The starting design is a 94-residue helical minibinder directed at an actinomycete protein of the polyketide cyclase/dehydrase/lipid transport family. Every structure and outcome described here comes from computation, and no binding has been measured.

Target sequence: MTTTLDVPQSPGQVWAFSSDPMAQKKWDRSVAEVEVTSPEPFGAGSTFRTIGPARRGRPGIVTSYRVAAFEPETHARIEVVESRTLRRAVWEFRFAARGTGTHIEWRIALVPKPRYFFLGPVLRANRAQLVRDMRWFRAALDEEFPP

Starting binder sequence: MTIEEALVDMFQNMTEEKRIEMVKQIEEFLEELVKANPGNPIIEKGLKDFKKNKEEIIKDGLLSKNSKAAIKPFYKLFEDPDILKIFIKIILSQ

The predicted pose of the binder on its target:
């Protein structure tokens, strides 16, 4: 699943916002807190976890991630640390200069383990969710780095 | 291809025994979704409607209008991007 966005902010500004795990809570409604779980500096091989909002007597959903690629201003790849349901869970973010602004590509791959293959159609049909997240990302980026 | 068309194709190409297994697994995921969203009437109705209709799905593998209507609560629930996001976070957390 791929979606794209052109923004007026420079590749440096976009990278500064996108590469900071603590900035994720500024736009991702599924994230209330972020915890870096690896030694500094943050980059390839780093780990972090996100904690979702608490809901009606239940603690927030915790998910754990590893940074698989961290290429300043061009590319980041985030993978889930472990899953009993998914064979592969990957988020790729690519950035390219476009005029004075930036072209952003978000690519998501969620591949179920063979015994859960019936989840495939549901997981592949997440475009509306991805587009909504990207809209919130743009709003937060504009606030951090006014055009 | 729509989610409905993809699910019909999948169920058509499996045995009744496999359909029983898949329906059980779908129900278990919907139960986890209810637990993660206590008191959400949309999610609770989705599970309830799925439980009422699951035997029709097993029987004909989504061929008839009745069995297609029976699976509709499952995929219609995930057309809401907020519900789908929560579901994805649940499966990632396990």

Binder helices 1, 2 and 4 gather around a hydrophobic helical stretch of the target that includes F117, F118, P121 and V122. Binder helix 5 reaches across the target's strands and neighbouring loops, mixing nonpolar contacts with hydrogen bonds and salt bridges. Each round makes one substitution in the current lead, which is initially this design.

## Round 1: S93→W

With S93→W in binder helix 5, the modelled interface deteriorates. Serine only grazes target I61, V62 and T63, whereas tryptophan lies against I61 and V62. Elsewhere, binder E28 gains a salt bridge to target R115 and binder F29 loses target T85. The added contacts do not explain the decline, and S93 stays.

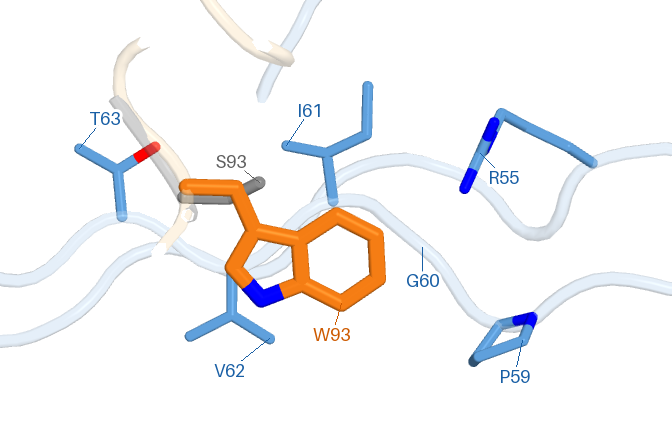
S93→W beside target I61, V62 and T63, with the old side chain gray, the new one orange and target residues blue. Each close-up shows one of several predicted models, with close polar atoms joined by dashes; the text goes by what most predictions agree on, which may be fewer bonds.

## Round 2: M22→I

The substitution M22→I, in binder helix 2, improves the modelled interface greatly. Both side chains touch target F117 and F118, but binder F74 now reaches target F118 and L119, and binder I3 reaches target V122. The shorter, less flexible isoleucine may let the surrounding helices settle more closely on this hydrophobic patch. This design becomes the current lead.

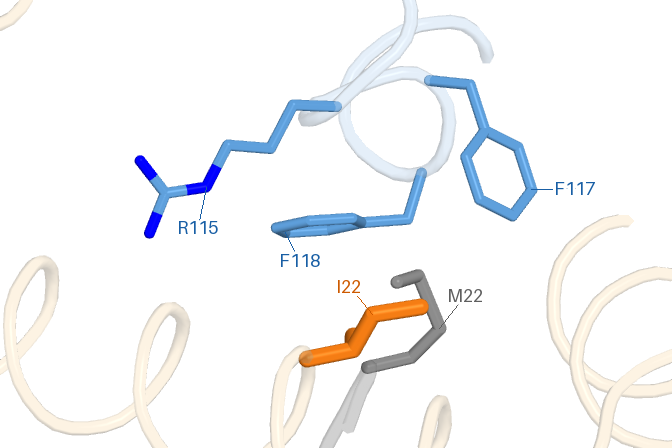
M22→I with target R115, F117 and F118.

## Round 3: L84→I

After L84→I in binder helix 5, the modelled interface is essentially unchanged. The side chain trades target N126 for Q129, while binder F74 loses target F118 and L119, and binder P81 loses a backbone hydrogen bond to target R132. Either isomer seems acceptable against this polar part of the target helix. The current lead keeps L84.

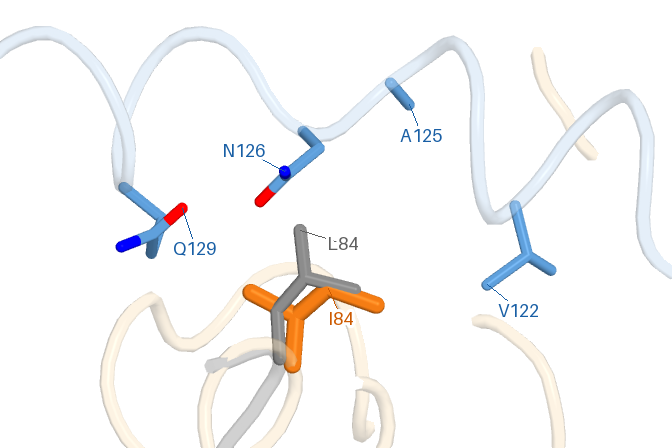
L84→I near target A125, N126 and Q129.

## Round 4: Y75→F

Y75→F removes a hydroxyl from binder helix 4, and the modelled interface deteriorates. Phenylalanine rests against target V122, which tyrosine hardly reaches, but the adjacent binder F74 loses target F118. That loss is an uncertain explanation, since it also occurs without penalty in round 3. Y75 is retained.

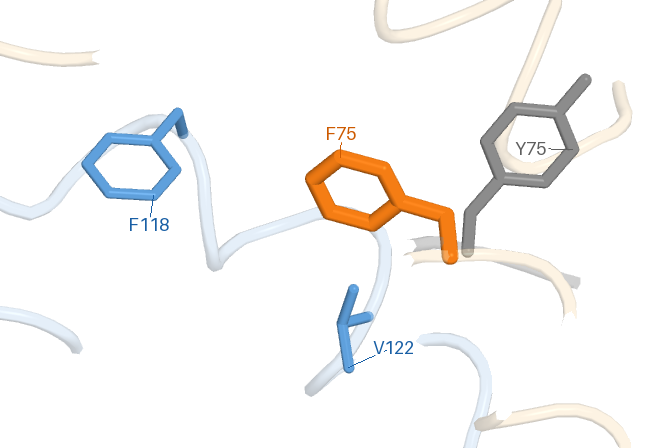
Y75→F alongside target F118 and V122.

## Round 5: K85→Y

When binder helix 5 carries K85→Y, the modelled interface deteriorates sharply. Lysine forms salt bridges with target D28 and D133. Tyrosine preserves the contacts with target S30 and Q129 and hydrogen-bonds to the S30 backbone, but it has no charge to offer the aspartates. Losing those salt bridges is the likely cost, and the substitution is dropped.

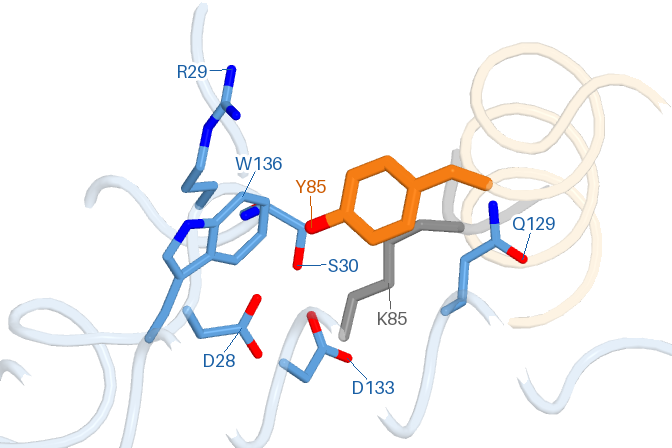
K85→Y among target D28, S30, Q129 and D133.

## Round 6: I22→Y

With I22→Y in binder helix 2, the modelled interface deteriorates. Tyrosine keeps target F118 and adds a hydrogen bond to the backbone of target P114, but it gives up target F117, as does binder M14. Of the residues tried here, compact isoleucine appears to fit the two aromatic rings best, and it remains in the current lead.

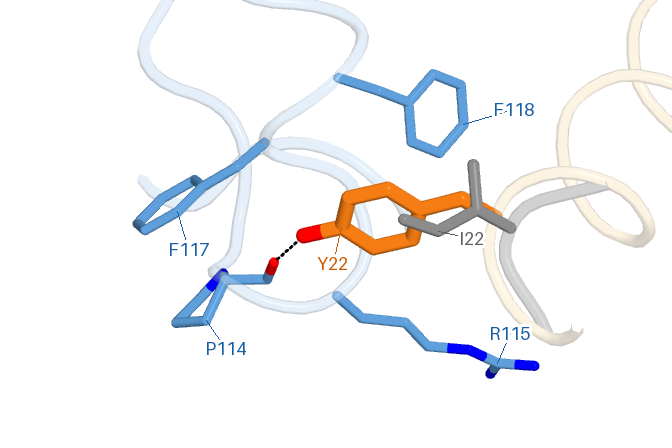
I22→Y next to target P114, F117 and F118.

## Round 7: Q25→W

Q25→W, also in binder helix 2, causes a large deterioration of the modelled interface. Tryptophan adds target L119 to the glutamine's contacts with Y116 and F118. Around it, binder I22 loses target F117, binder F29 loses target Y116, and binder I3 loses target V122. The bulky ring probably disturbs its neighbours' fit. Q25 stays.

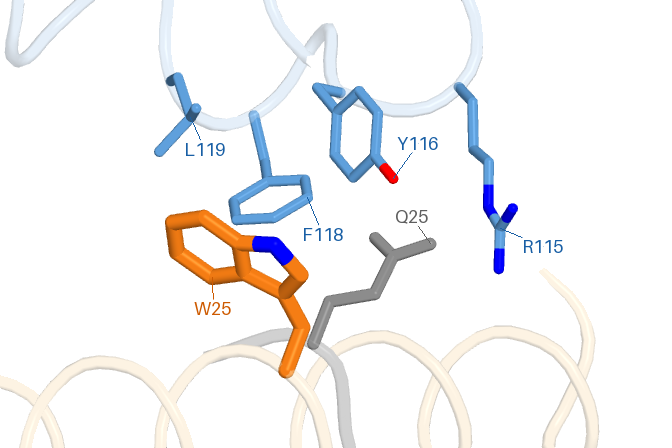
Q25→W with target Y116, F118 and L119.

## Round 8: F87→H

Following F87→H in binder helix 5, the modelled interface deteriorates markedly. Phenylalanine leans on target L119, whereas histidine makes no stable contact with the target. Other contacts shift too, including the loss of target Y116 by binder Q25. A smaller, more polar ring is presumably a poor partner for the leucine, and F87 is kept.

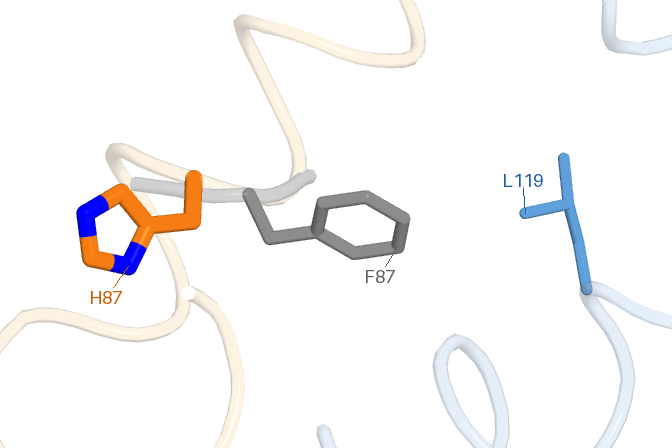
F87→H and target L119.

## Round 9: A6→Q

With A6→Q in binder helix 1, the modelled interface improves. Glutamine retains the alanine's contact with target P121 and extends far enough to hydrogen-bond with target R124. The gain plausibly comes from adding a polar partner at the edge of the hydrophobic patch without displacing other contacts. The current lead now carries both I22 and Q6.

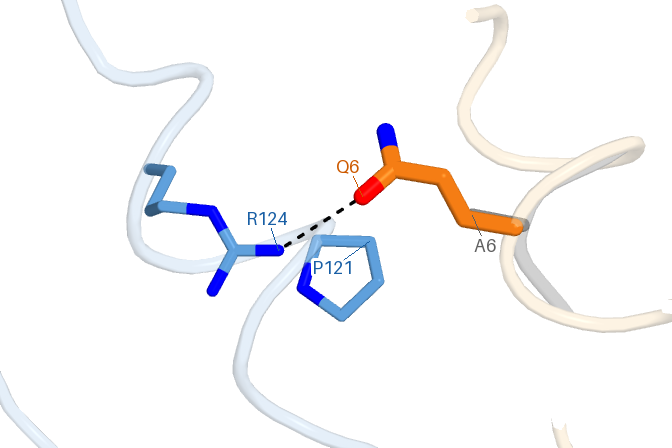
A6→Q beside target P121 and R124.

## Round 10: K89→Q

K89→Q in binder helix 5 leaves the modelled interface about level. Glutamine still touches target S30 and I61 and hydrogen-bonds to T63, but lacks the lysine's bonds to T50 and Y65. These hydrogen-bonding partners are all uncharged, which may be why a neutral polar side chain suffices. K89 remains in the current lead.

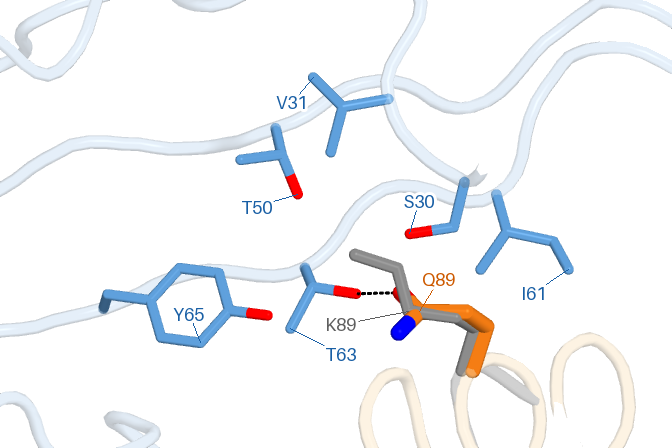
K89→Q among target S30, T50, I61, T63 and Y65.

## Round 11: L92→K

On substitution of L92→K in binder helix 5, the modelled interface deteriorates severely. Leucine sits against target T63, V80 and W91, a largely nonpolar surface on the strands. With lysine, the binder cannot be placed reliably, so its new contacts are unknown. Burying a charge there would probably be costly, and L92 is retained.

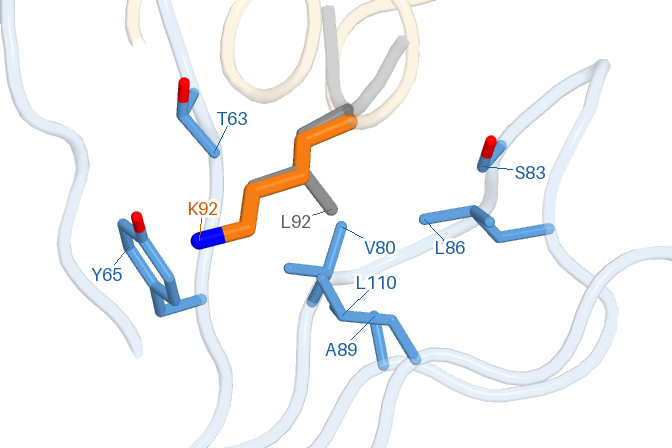
L92→K near target T63, Y65, V80 and L86.

## Round 12: I88→M

The modelled interface deteriorates with I88→M in binder helix 5. Isoleucine touches target L110, and the longer methionine also reaches L123 and N126. Meanwhile, binder L92 loses target T63, binder P81 loses target Q129, and binder P38 loses target R55. The extra length may shift the helix from its preferred seat. The current lead keeps I88.

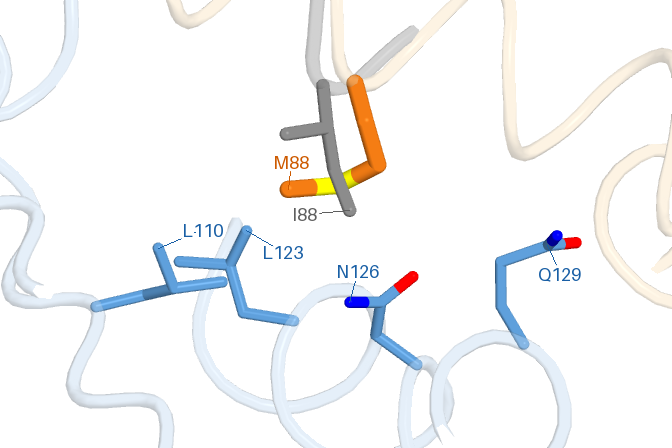
I88→M with target L110, L123 and N126.

## Round 13: M10→I

M10→I in binder helix 1 makes no appreciable difference to the modelled interface. Both residues contact target F117, F118 and P121, and small additions elsewhere, such as binder L92 meeting target L86, bring no clear benefit. Either hydrophobic side chain seems to serve here, unlike at binder position 22, where the same exchange matters greatly. M10 stays.

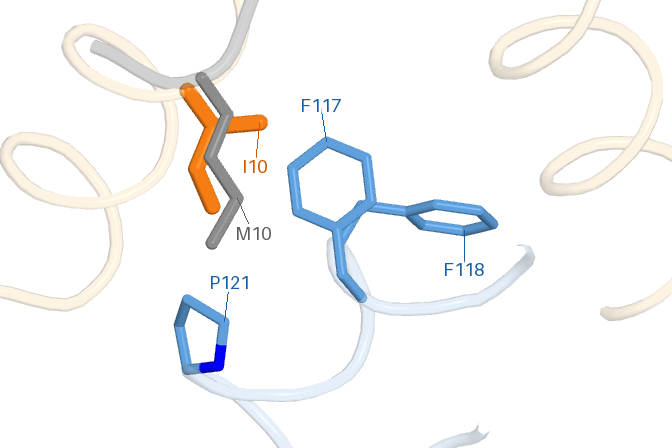
M10→I alongside target F117, F118 and P121.

## Round 14: K85→R

With K85→R in binder helix 5, the modelled interface deteriorates. Arginine keeps the positive charge, yet it lies against target R29 and S30 and forms neither salt bridge, to D28 or to D133. Together with the tyrosine result, this suggests that the charge must also be positioned to meet the aspartates, as lysine's is. K85 is kept.

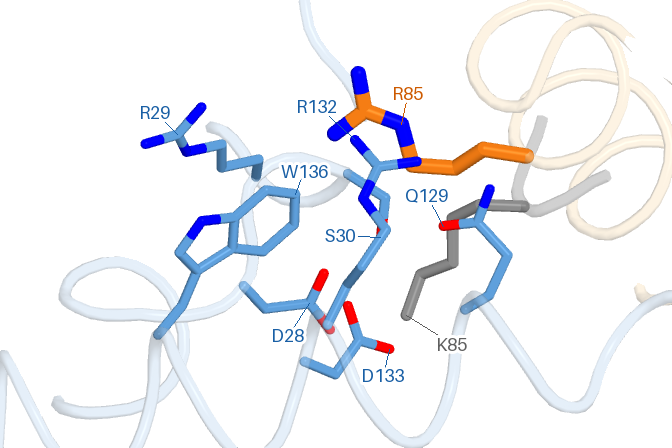
K85→R among target D28, R29, S30 and D133.

## Round 15: Q94→N

After Q94→N at the binder's C-terminus, the modelled interface holds steady. Glutamine only brushes the target loop of S83, R84 and T85. Asparagine contacts target E82, and binder S93 gains a backbone hydrogen bond with target R84. These peripheral contacts appear to contribute little, and the substitution is not carried forward.

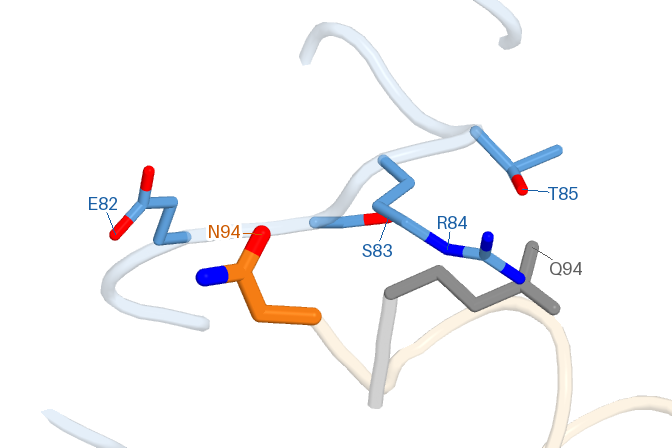
Q94→N beside target E82, S83, R84 and T85.

## The final design and what the target favors

The best design overall carries M22→I and A6→Q. Its modelled interface is much improved over the starting one and is predicted with confidence.

Final binder sequence: MTIEEQLVDMFQNMTEEKRIEIVKQIEEFLEELVKANPGNPIIEKGLKDFKKNKEEIIKDGLLSKNSKAAIKPFYKLFEDPDILKIFIKIILSQ

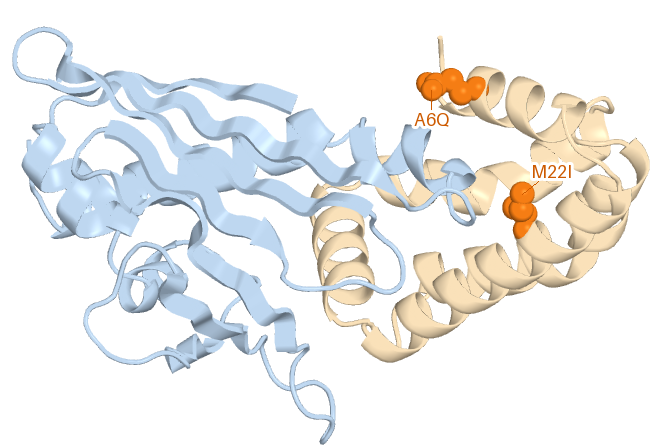
The whole final complex, with the target pale blue, the binder pale orange and the side chains that differ from the start as orange spheres.

The predictions favor closely fitted hydrophobic side chains around target F117, F118, L119, P121 and V122. Binder I22 is the preferred residue against the two phenylalanines, position 10 accepts methionine or isoleucine, and F87 suits target L119. Binder I3, I26, F29, F74 and F78 complete this surface, although they were not varied. At its edge, the models favor a glutamine at binder position 6 that can hydrogen-bond to target R124.

Along binder helix 5, the predictions favor lysine at 85 for target D28 and D133, isoleucine at 88 for target L110, and leucine at 92 for target V80 and W91. Binder positions 84, 89 and 94 tolerate the modest changes tried. The models disfavor bulky aromatics at binder positions 22, 25 and 93, removal of the Y75 hydroxyl, histidine at 87, a charge at 92, and replacements at 85 that lose the salt bridges. A side chain that touches more of the target is often no better in these predictions, especially when its neighbours lose their own contacts.